# A Nanobody Meets a KTSC Domain-Containing Protein, Edit by Edit

The target is a KTSC domain-containing protein from Negativicutes.

Target sequence: MELIKVTSSNVAAIGYENGIIEVHFHNGWAYQYPNCNQKIFNDFLNAPSKGQFVHQVLKGHNEVRIL

Starting binder, a nanobody numbered sequentially along its chain: QVQLVESGGGPVEAGGSLRLSCAASGRISSNIAMAWFRQAPGKEREFLSVLLWSIDIASIADSVKGRFTMSRDPAKITVYLQMNGLKPEDTAVYYCAARQYSFRYRNLGRSGGYDWGQGTQVTVSS

Structure prediction before any mutation:
Amino acid sequence: MELIKVTSSNVAAIGYENGIIEVHFHNGWAYQYPNCNQKIFNDFLNAPSKGQFVHQVLKGHNEVRIL
Amino acid sequence: QVQLVESGGGPVEAGGSLRLSCAASGRISSNIAMAWFRQAPGKEREFLSVLLWSIDIASIADSVKGRFTMSRDPAKITVYLQMNGLKPEDTAVYYCAARQYSFRYRNLGRSGGYDWGQGTQVTVSS
Repeated sequence: MELIKVTSSNVAAIGYENGIIEVHFHNGWAYQYPNCNQKIFNDFLNAPSKGQFVHQVLKGHNEVRIL
Repeated sequence: QVQLVESGGGPVEAGGSLRLSCAASGRISSNIAMAWFRQAPGKEREFLSVLLWSIDIASIADSVKGRFTMSRDPAKITVYLQMNGLKPEDTAVYYCAARQYSFRYRNLGRSGGYDWGQGTQVTVSS
């Protein structure tokens, strides 16, 4: 699976593999959000605000900062 | 396995700039992550930056943010570390590193799983 560049003030790229969503931010930080699925990722791709989606939907998935 | 050759190190006066280069060859995929680390005498290797090749996004360690930037030449498998405002505490051997990016590995800022270059010495005099 690839990371996909997105247009967002806060989020630079997103990806999905095997129940894990990965988010790269423009500030150079990156997080993995486990316990996700393809539907959540599709909703993320189509979200009007990637930053709000991270805060409202992805926060609390036992996320780990990887960068 | 990826082979890595660093260049561009050397002596520099405090406040000066250097650009390090790292050329990669061998078994290379579009999922390659290329990184810079450094190691001062008696210290452990310190993560500086990583670039994910496929999306051309660089992550820079907080300790050098604003002074160091990482970039690539997409025509050759080469990455650069631009170092500005150099200080004597930046004196170290600078290592280029590469690995295949995988969601199984959660922290690209850790030294495990990389192939390593031989390093290039940067010496910053006051």

Every structure and every effect on binding described here is computed by a prediction model, not measured, and real binding may differ.

## L to F at 52, Y to H at 101, F to W at 103

This mutant changes L to F at position 52 in CDR2, and Y to H at position 101 and F to W at position 103 in CDR3. Against the target, the three edits together make for a better binder, by prediction. The mutant becomes the reference.

The starting binder has no reliable modelled placement, so the old contacts are unknown. In the mutant, F52 packs against target L3, H24 and L67. H101 pairs backbone to backbone with target M1, and also hydrogen-bonds to and packs against target E22. W103 lies over target E17, N18 and I20, while its backbone hydrogen-bonds to E17 and Q32. The larger aromatic surfaces at 52 and 103 plausibly help, but the edits arrive together, so none can claim the gain.

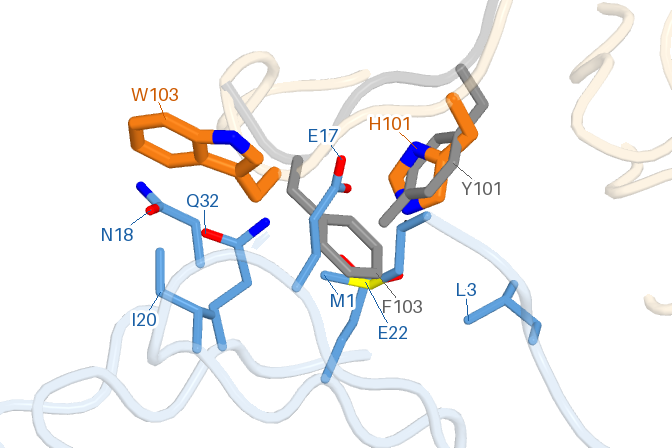
Close-up of Y to H at position 101 and F to W at position 103, with the old side chains gray, the new ones orange and target residues including M1, E17, I20 and E22 blue. Each close-up shows one of several predicted models, with close polar atoms joined by dashes; some don't hold up in repeat predictions, and the text doesn't count them.

## F to Y at 52, I to L at 55, L to A at 108

The next mutant edits F to Y at position 52 and I to L at position 55, both in CDR2, and L to A at position 108 in CDR3. Predicted affinity for the target after these edits: much reduced. The reference stays.

In the reference, all three residues are greasy contacts: F52 on target L3, H24 and L67; I55 on L3, K5, A13 and H24; L108 on L67. The mutant has no dependable placement, so its new contacts can't be read. Y adds a polar hydroxyl and A removes most of a side chain, either of which could weaken apolar packing. This mutant can't say which edit matters most.

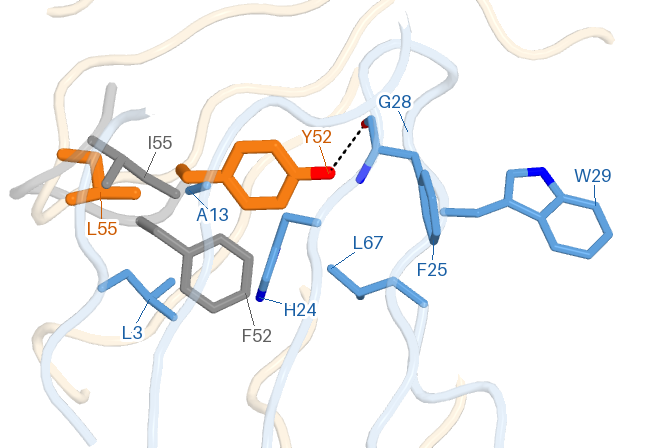
Close-up of F to Y at position 52 and I to L at position 55, with target residues including L3, A13, H24 and L67.

## F to Y at 52, S to T at 54, R to K at 106

Here F becomes Y at position 52 and S becomes T at position 54, in CDR2, while R becomes K at position 106 in CDR3. Swap in this trio and the binder ends up far weaker, according to the model. The reference is unchanged.

F52 has the substantial contact of the three, against target L3, H24 and L67. S54 only grazes target L3 and K5, and R106 lightly meets I20, Q32, V64 and I66. The mutant's placement is uncertain. The added hydroxyl at 52 may again suit this apolar patch poorly, but the edits are not separated.

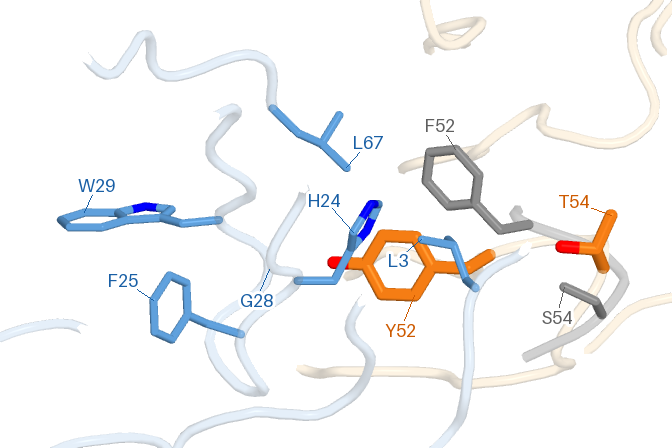
Close-up of F to Y at position 52 and S to T at position 54, with target residues including L3, H24, W29 and L67.

## I to T at 55

This mutant carries one edit, I to T at position 55 in CDR2. Scored on its own, its predicted verdict is a large loss. The reference keeps I55.

I55 packs against target L3, K5, A13 and H24. T is smaller and more polar, so it probably offers this pocket less apolar surface. The model finds no trustworthy placement for the mutant, so the replacement contacts remain unknown. Because the edit stands alone, the loss belongs to it.

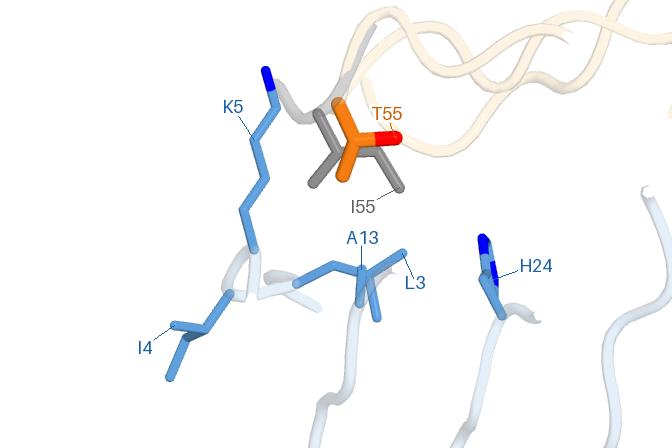
Close-up of I to T at position 55, with target residues L3, I4, K5, A13 and H24.

## F to Y at 52, I to F at 57, S to G at 102

Three edits come together: F to Y at position 52 and I to F at position 57 in CDR2, and S to G at position 102 in CDR3. Against the target, they make for a worse binder, by prediction. The reference stays.

F52 holds its place on target L3, H24 and L67, and I57 packs on A12. S102 makes only slight contact with M1, E17 and Q32. With no settled placement for the mutant, the fate of these contacts is unclear. F is bulkier than I and may crowd position 57, but the shared loss can't be pinned there.

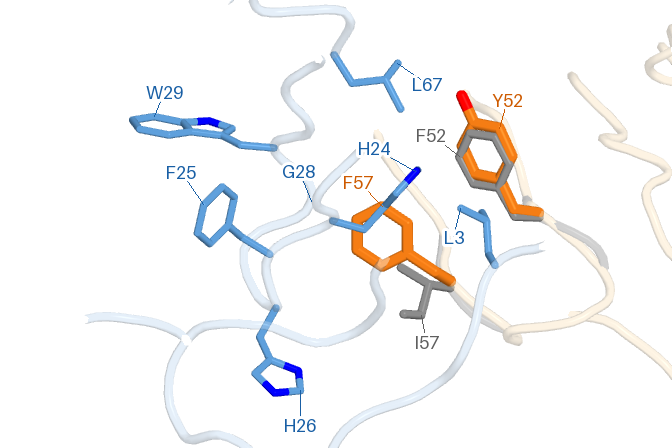
Close-up of F to Y at position 52 and I to F at position 57, laid onto the earlier design's pose, with target residues including L3, H24, H26 and L67.

## N to E at 31, S to E at 54, I to E at 55

This mutant places E at three positions: 31 in CDR1, replacing N, and 54 and 55 in CDR2, replacing S and I. Predicted affinity for the target after these edits: much reduced. The reference does not change.

N31 lightly touches target M1 and E2, S54 skims L3 and K5, and I55 packs firmly on L3, K5, A13 and H24. The mutant lacks a credible placement. A charged side chain at 55 probably fits its largely apolar surroundings badly, and one at 31 would sit near the acidic E2. How the loss divides among the edits is unknown.

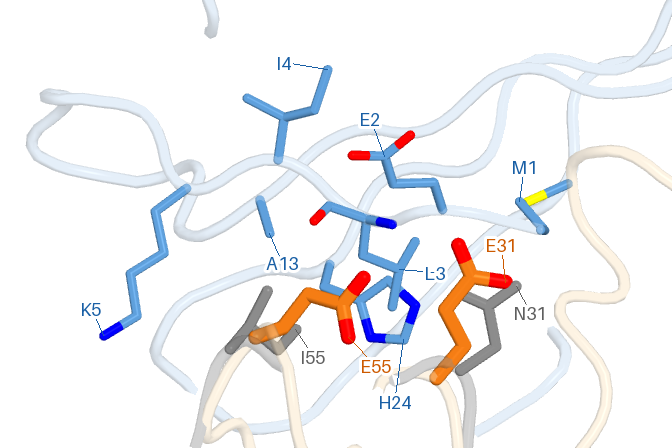
Close-up of N to E at position 31 and I to E at position 55, laid onto the earlier design's pose, with target residues including E2, L3, K5 and H24.

## L to A at 108

Now L to A at position 108 in CDR3 is tried alone. Swap it in and the binder ends up far weaker, by prediction. The reference keeps L108.

L108 packs on target L67. A is still apolar but much smaller, so the likely problem is lost contact surface. The model gives no firm placement for the mutant. This single edit is damaging by itself, although that does not clear the other edits it accompanied earlier.

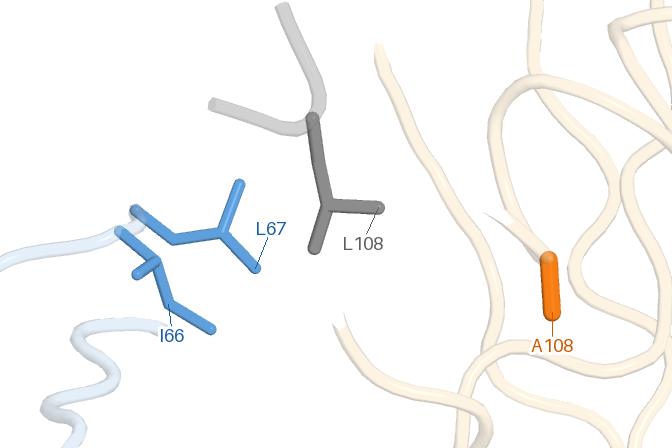
Close-up of L to A at position 108, laid onto the earlier design's pose, with target residues I66 and L67.

## H to I at 101

The sole edit is H to I at position 101 in CDR3. Its predicted verdict is a large loss, and the reference retains H101.

H101 hydrogen-bonds to target E22, packs against it, and pairs with M1 through the backbone. I has no polar side-chain group with which to satisfy acidic E22, which probably contributes to the loss. No reliable placement emerges to show what replaces these contacts.

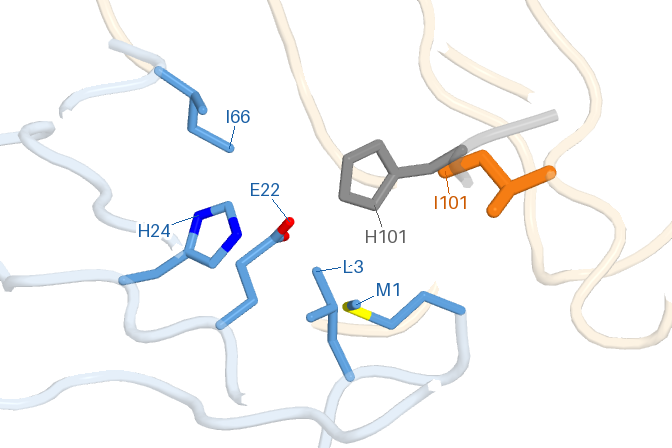
Close-up of H to I at position 101, laid onto the earlier design's pose, with target residues including M1, L3, E22 and H24.

## H to Y at 101

The same position now receives Y in place of H. Against the target, this edit makes for a much worse binder, by prediction. H101 stays in the reference.

The contacts at stake are the same: target M1 through the backbone, and E22. Y can hydrogen-bond, so polarity alone does not explain the result. Unlike H, however, neither Y nor I can readily carry a positive charge, which may matter beside acidic E22. The mutant's own placement is too uncertain to test that idea.

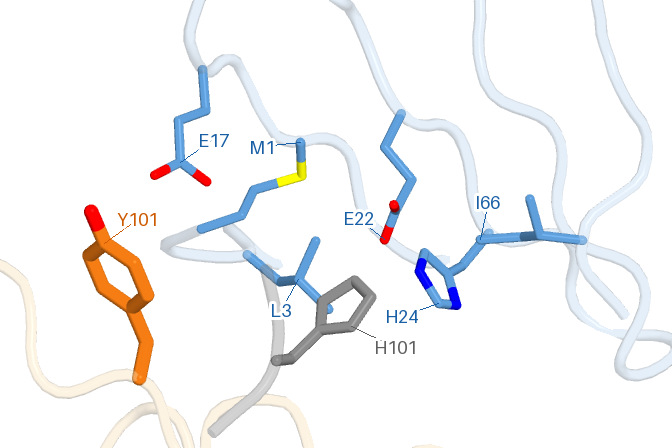
Close-up of H to Y at position 101, laid onto the earlier design's pose, with target residues including M1, E17, E22 and I66.

## R to S at 110

This mutant changes R to S at position 110 in CDR3. Predicted affinity for the target after the edit: improved. S110 is carried into the new reference.

Neither R110 nor S110 has a steady contact with the target. The visible change is at the binder's L108, which gains a backbone-to-backbone hydrogen bond with target I66 and packs on it. An indirect effect through the loop is possible, but the contacts do not show how position 110 would cause it.

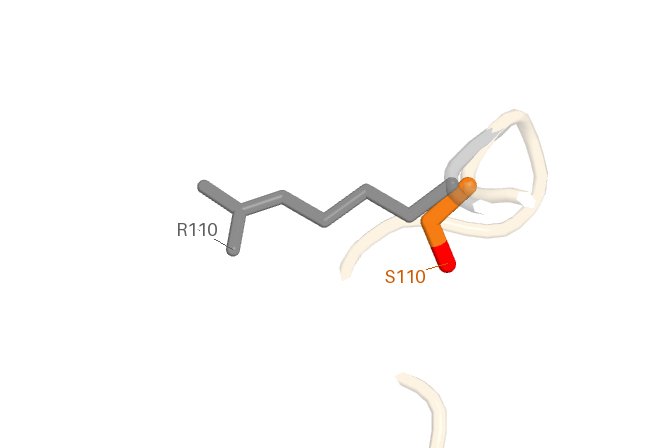
Close-up of R to S at position 110, where no target residue is close enough to be drawn.

## I to L at 57

Position 57 in CDR2 changes from I to L. Swap in this edit and the binder ends up stronger, by prediction. L57 joins the reference.

I57 packs on target A12; L57 keeps that contact and adds H24. Elsewhere, the backbone of I55 gains a hydrogen bond to target K5, and the side chain of K65 gains one to the backbone of N27. In exchange, I55 gives up its packing on A13 and H24, and S59 its packing on L67. L's differently shaped apolar side chain may suit this spot better, with the new bonds offsetting the lost packing.

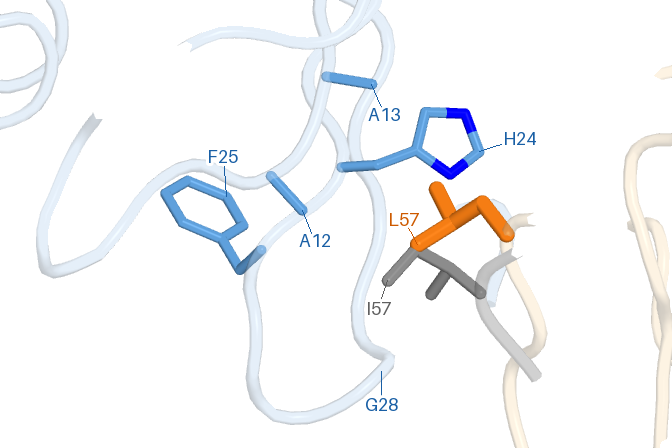
Close-up of I to L at position 57, with target residues A12, A13, H24, F25 and G28.

## L to K at 108

At position 108 in CDR3, K replaces L. The predicted verdict is a large loss, so L108 remains in the reference.

L108 now packs on target I66 and L67 and pairs with I66 through the backbone. K is long enough to offer some surface, but its charge is probably costly against two apolar residues. The mutant has no convincing placement.

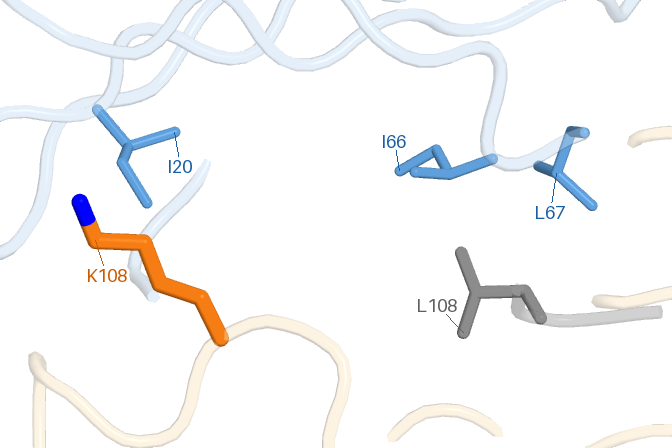
Close-up of L to K at position 108, laid onto the earlier design's pose, with target residues I20, I66 and L67.

## L to V at 108

The same residue, L108, is now replaced by V. Against the target, this edit makes for a better binder, by prediction. V108 enters the reference.

V108 keeps every listed contact of L108: packing on target I66 and L67, and the backbone pairing with I66. The contact list therefore does not explain the gain. V's compact, branched shape may simply fit better, while still providing more apolar surface than A.

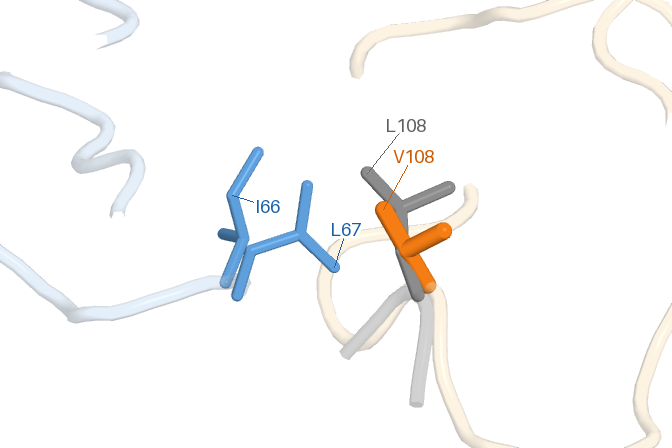
Close-up of L to V at position 108, with target residues I66 and L67.

## Y to P at 105

The edit is Y to P at position 105 in CDR3. Predicted affinity for the target after it: much reduced. The reference keeps Y105.

Y105 has no steady contact with the target, so lost contact is not an evident cause. P restricts the backbone, and may disturb the shape of a loop whose neighbours do bind. The model offers no secure placement to confirm this.

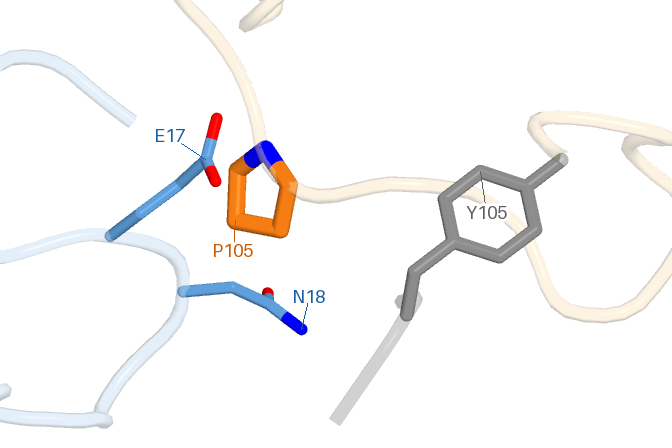
Close-up of Y to P at position 105, laid onto the earlier design's pose, with target residues E17 and N18.

## D to L at 56

In CDR2, D becomes L at position 56. Swap in this edit and the binder ends up far weaker, by prediction. D56 stays in the reference.

D56 makes only a glancing contact with target K5. Losing a negative charge near a positive one may hurt, though so light a contact hardly accounts for the size of the drop. The mutant's placement is unresolved.

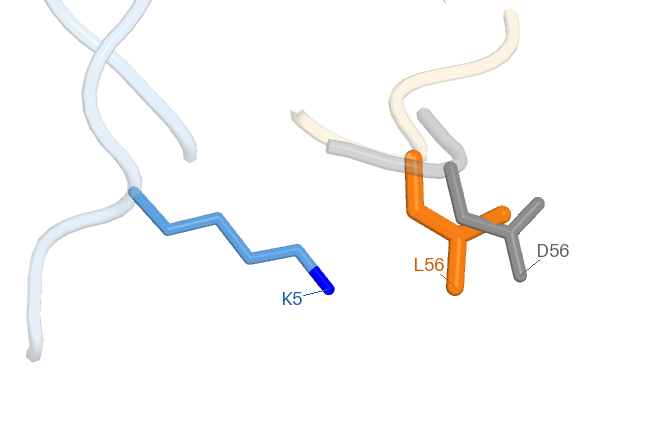
Close-up of D to L at position 56, laid onto the earlier design's pose, with target residue K5.

## S to T at 102

In CDR3, S becomes T at position 102. The predicted verdict is neutral: binding is about the same, and the reference keeps S102.

Both residues lightly touch target M1, E17 and Q32. T retains the hydroxyl and adds only a small methyl group, which is consistent with so little change.

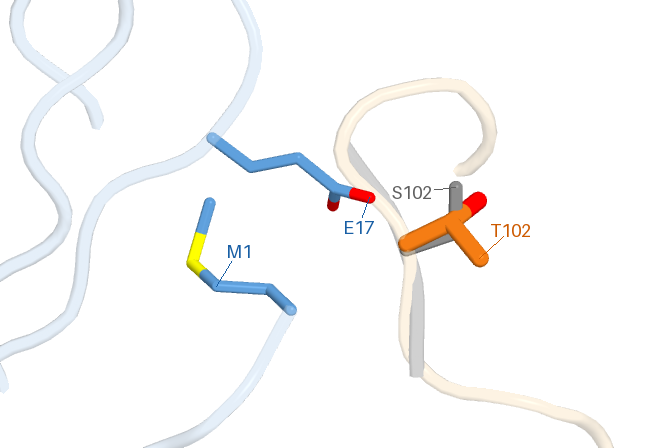
Close-up of S to T at position 102, with target residues M1 and E17.

## The final design

The best design is the reference carrying F52, L57, H101, W103, V108 and S110. It is predicted to bind far better than the starting nanobody, with a confident modelled interface.

Final sequence: QVQLVESGGGPVEAGGSLRLSCAASGRISSNIAMAWFRQAPGKEREFLSVLFWSIDLASIADSVKGRFTMSRDPAKITVYLQMNGLKPEDTAVYYCAARQHSWRYRNVGSSGGYDWGQGTQVTVSS

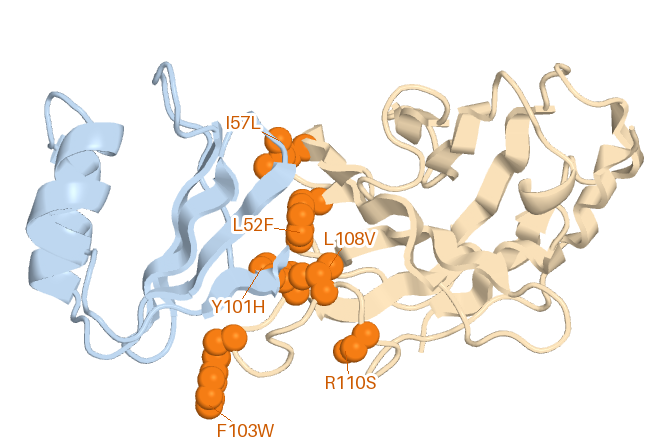
The whole final complex, with the target pale blue, the binder pale orange and the side chains that differ from the start shown as orange spheres.

## What this target wants from a binder

The predictions favor an apolar CDR2 face. F52 covers target L3, H24 and L67, with F47 and V50 also packing on L67. Every mutant with Y at 52 does worse, but always alongside other edits, so the preference for F is only suggestive. Position 55 favors I, on target L3 and K5: T alone is costly, while L and E fail only in company. At 57, L is favored over I beside A12 and H24; F remains unisolated.

In CDR3, the predictions favor H at 101 beside acidic E22, with I and Y both costly. W103 is a promising aromatic cover for E17, N18 and I20, though its own contribution is untested. Position 108 wants a mid-sized apolar side chain against I66 and L67: V is favored over L, while A and K are both poor choices.

Polar contacts complete the edges: the side chains of S59 and K65 hydrogen-bond to the backbones of target G28 and N27. The predictions also advise care away from the main contacts. Avoid P at 105 and L at 56, prefer S to R at 110, and expect little from exchanging S for T at 102.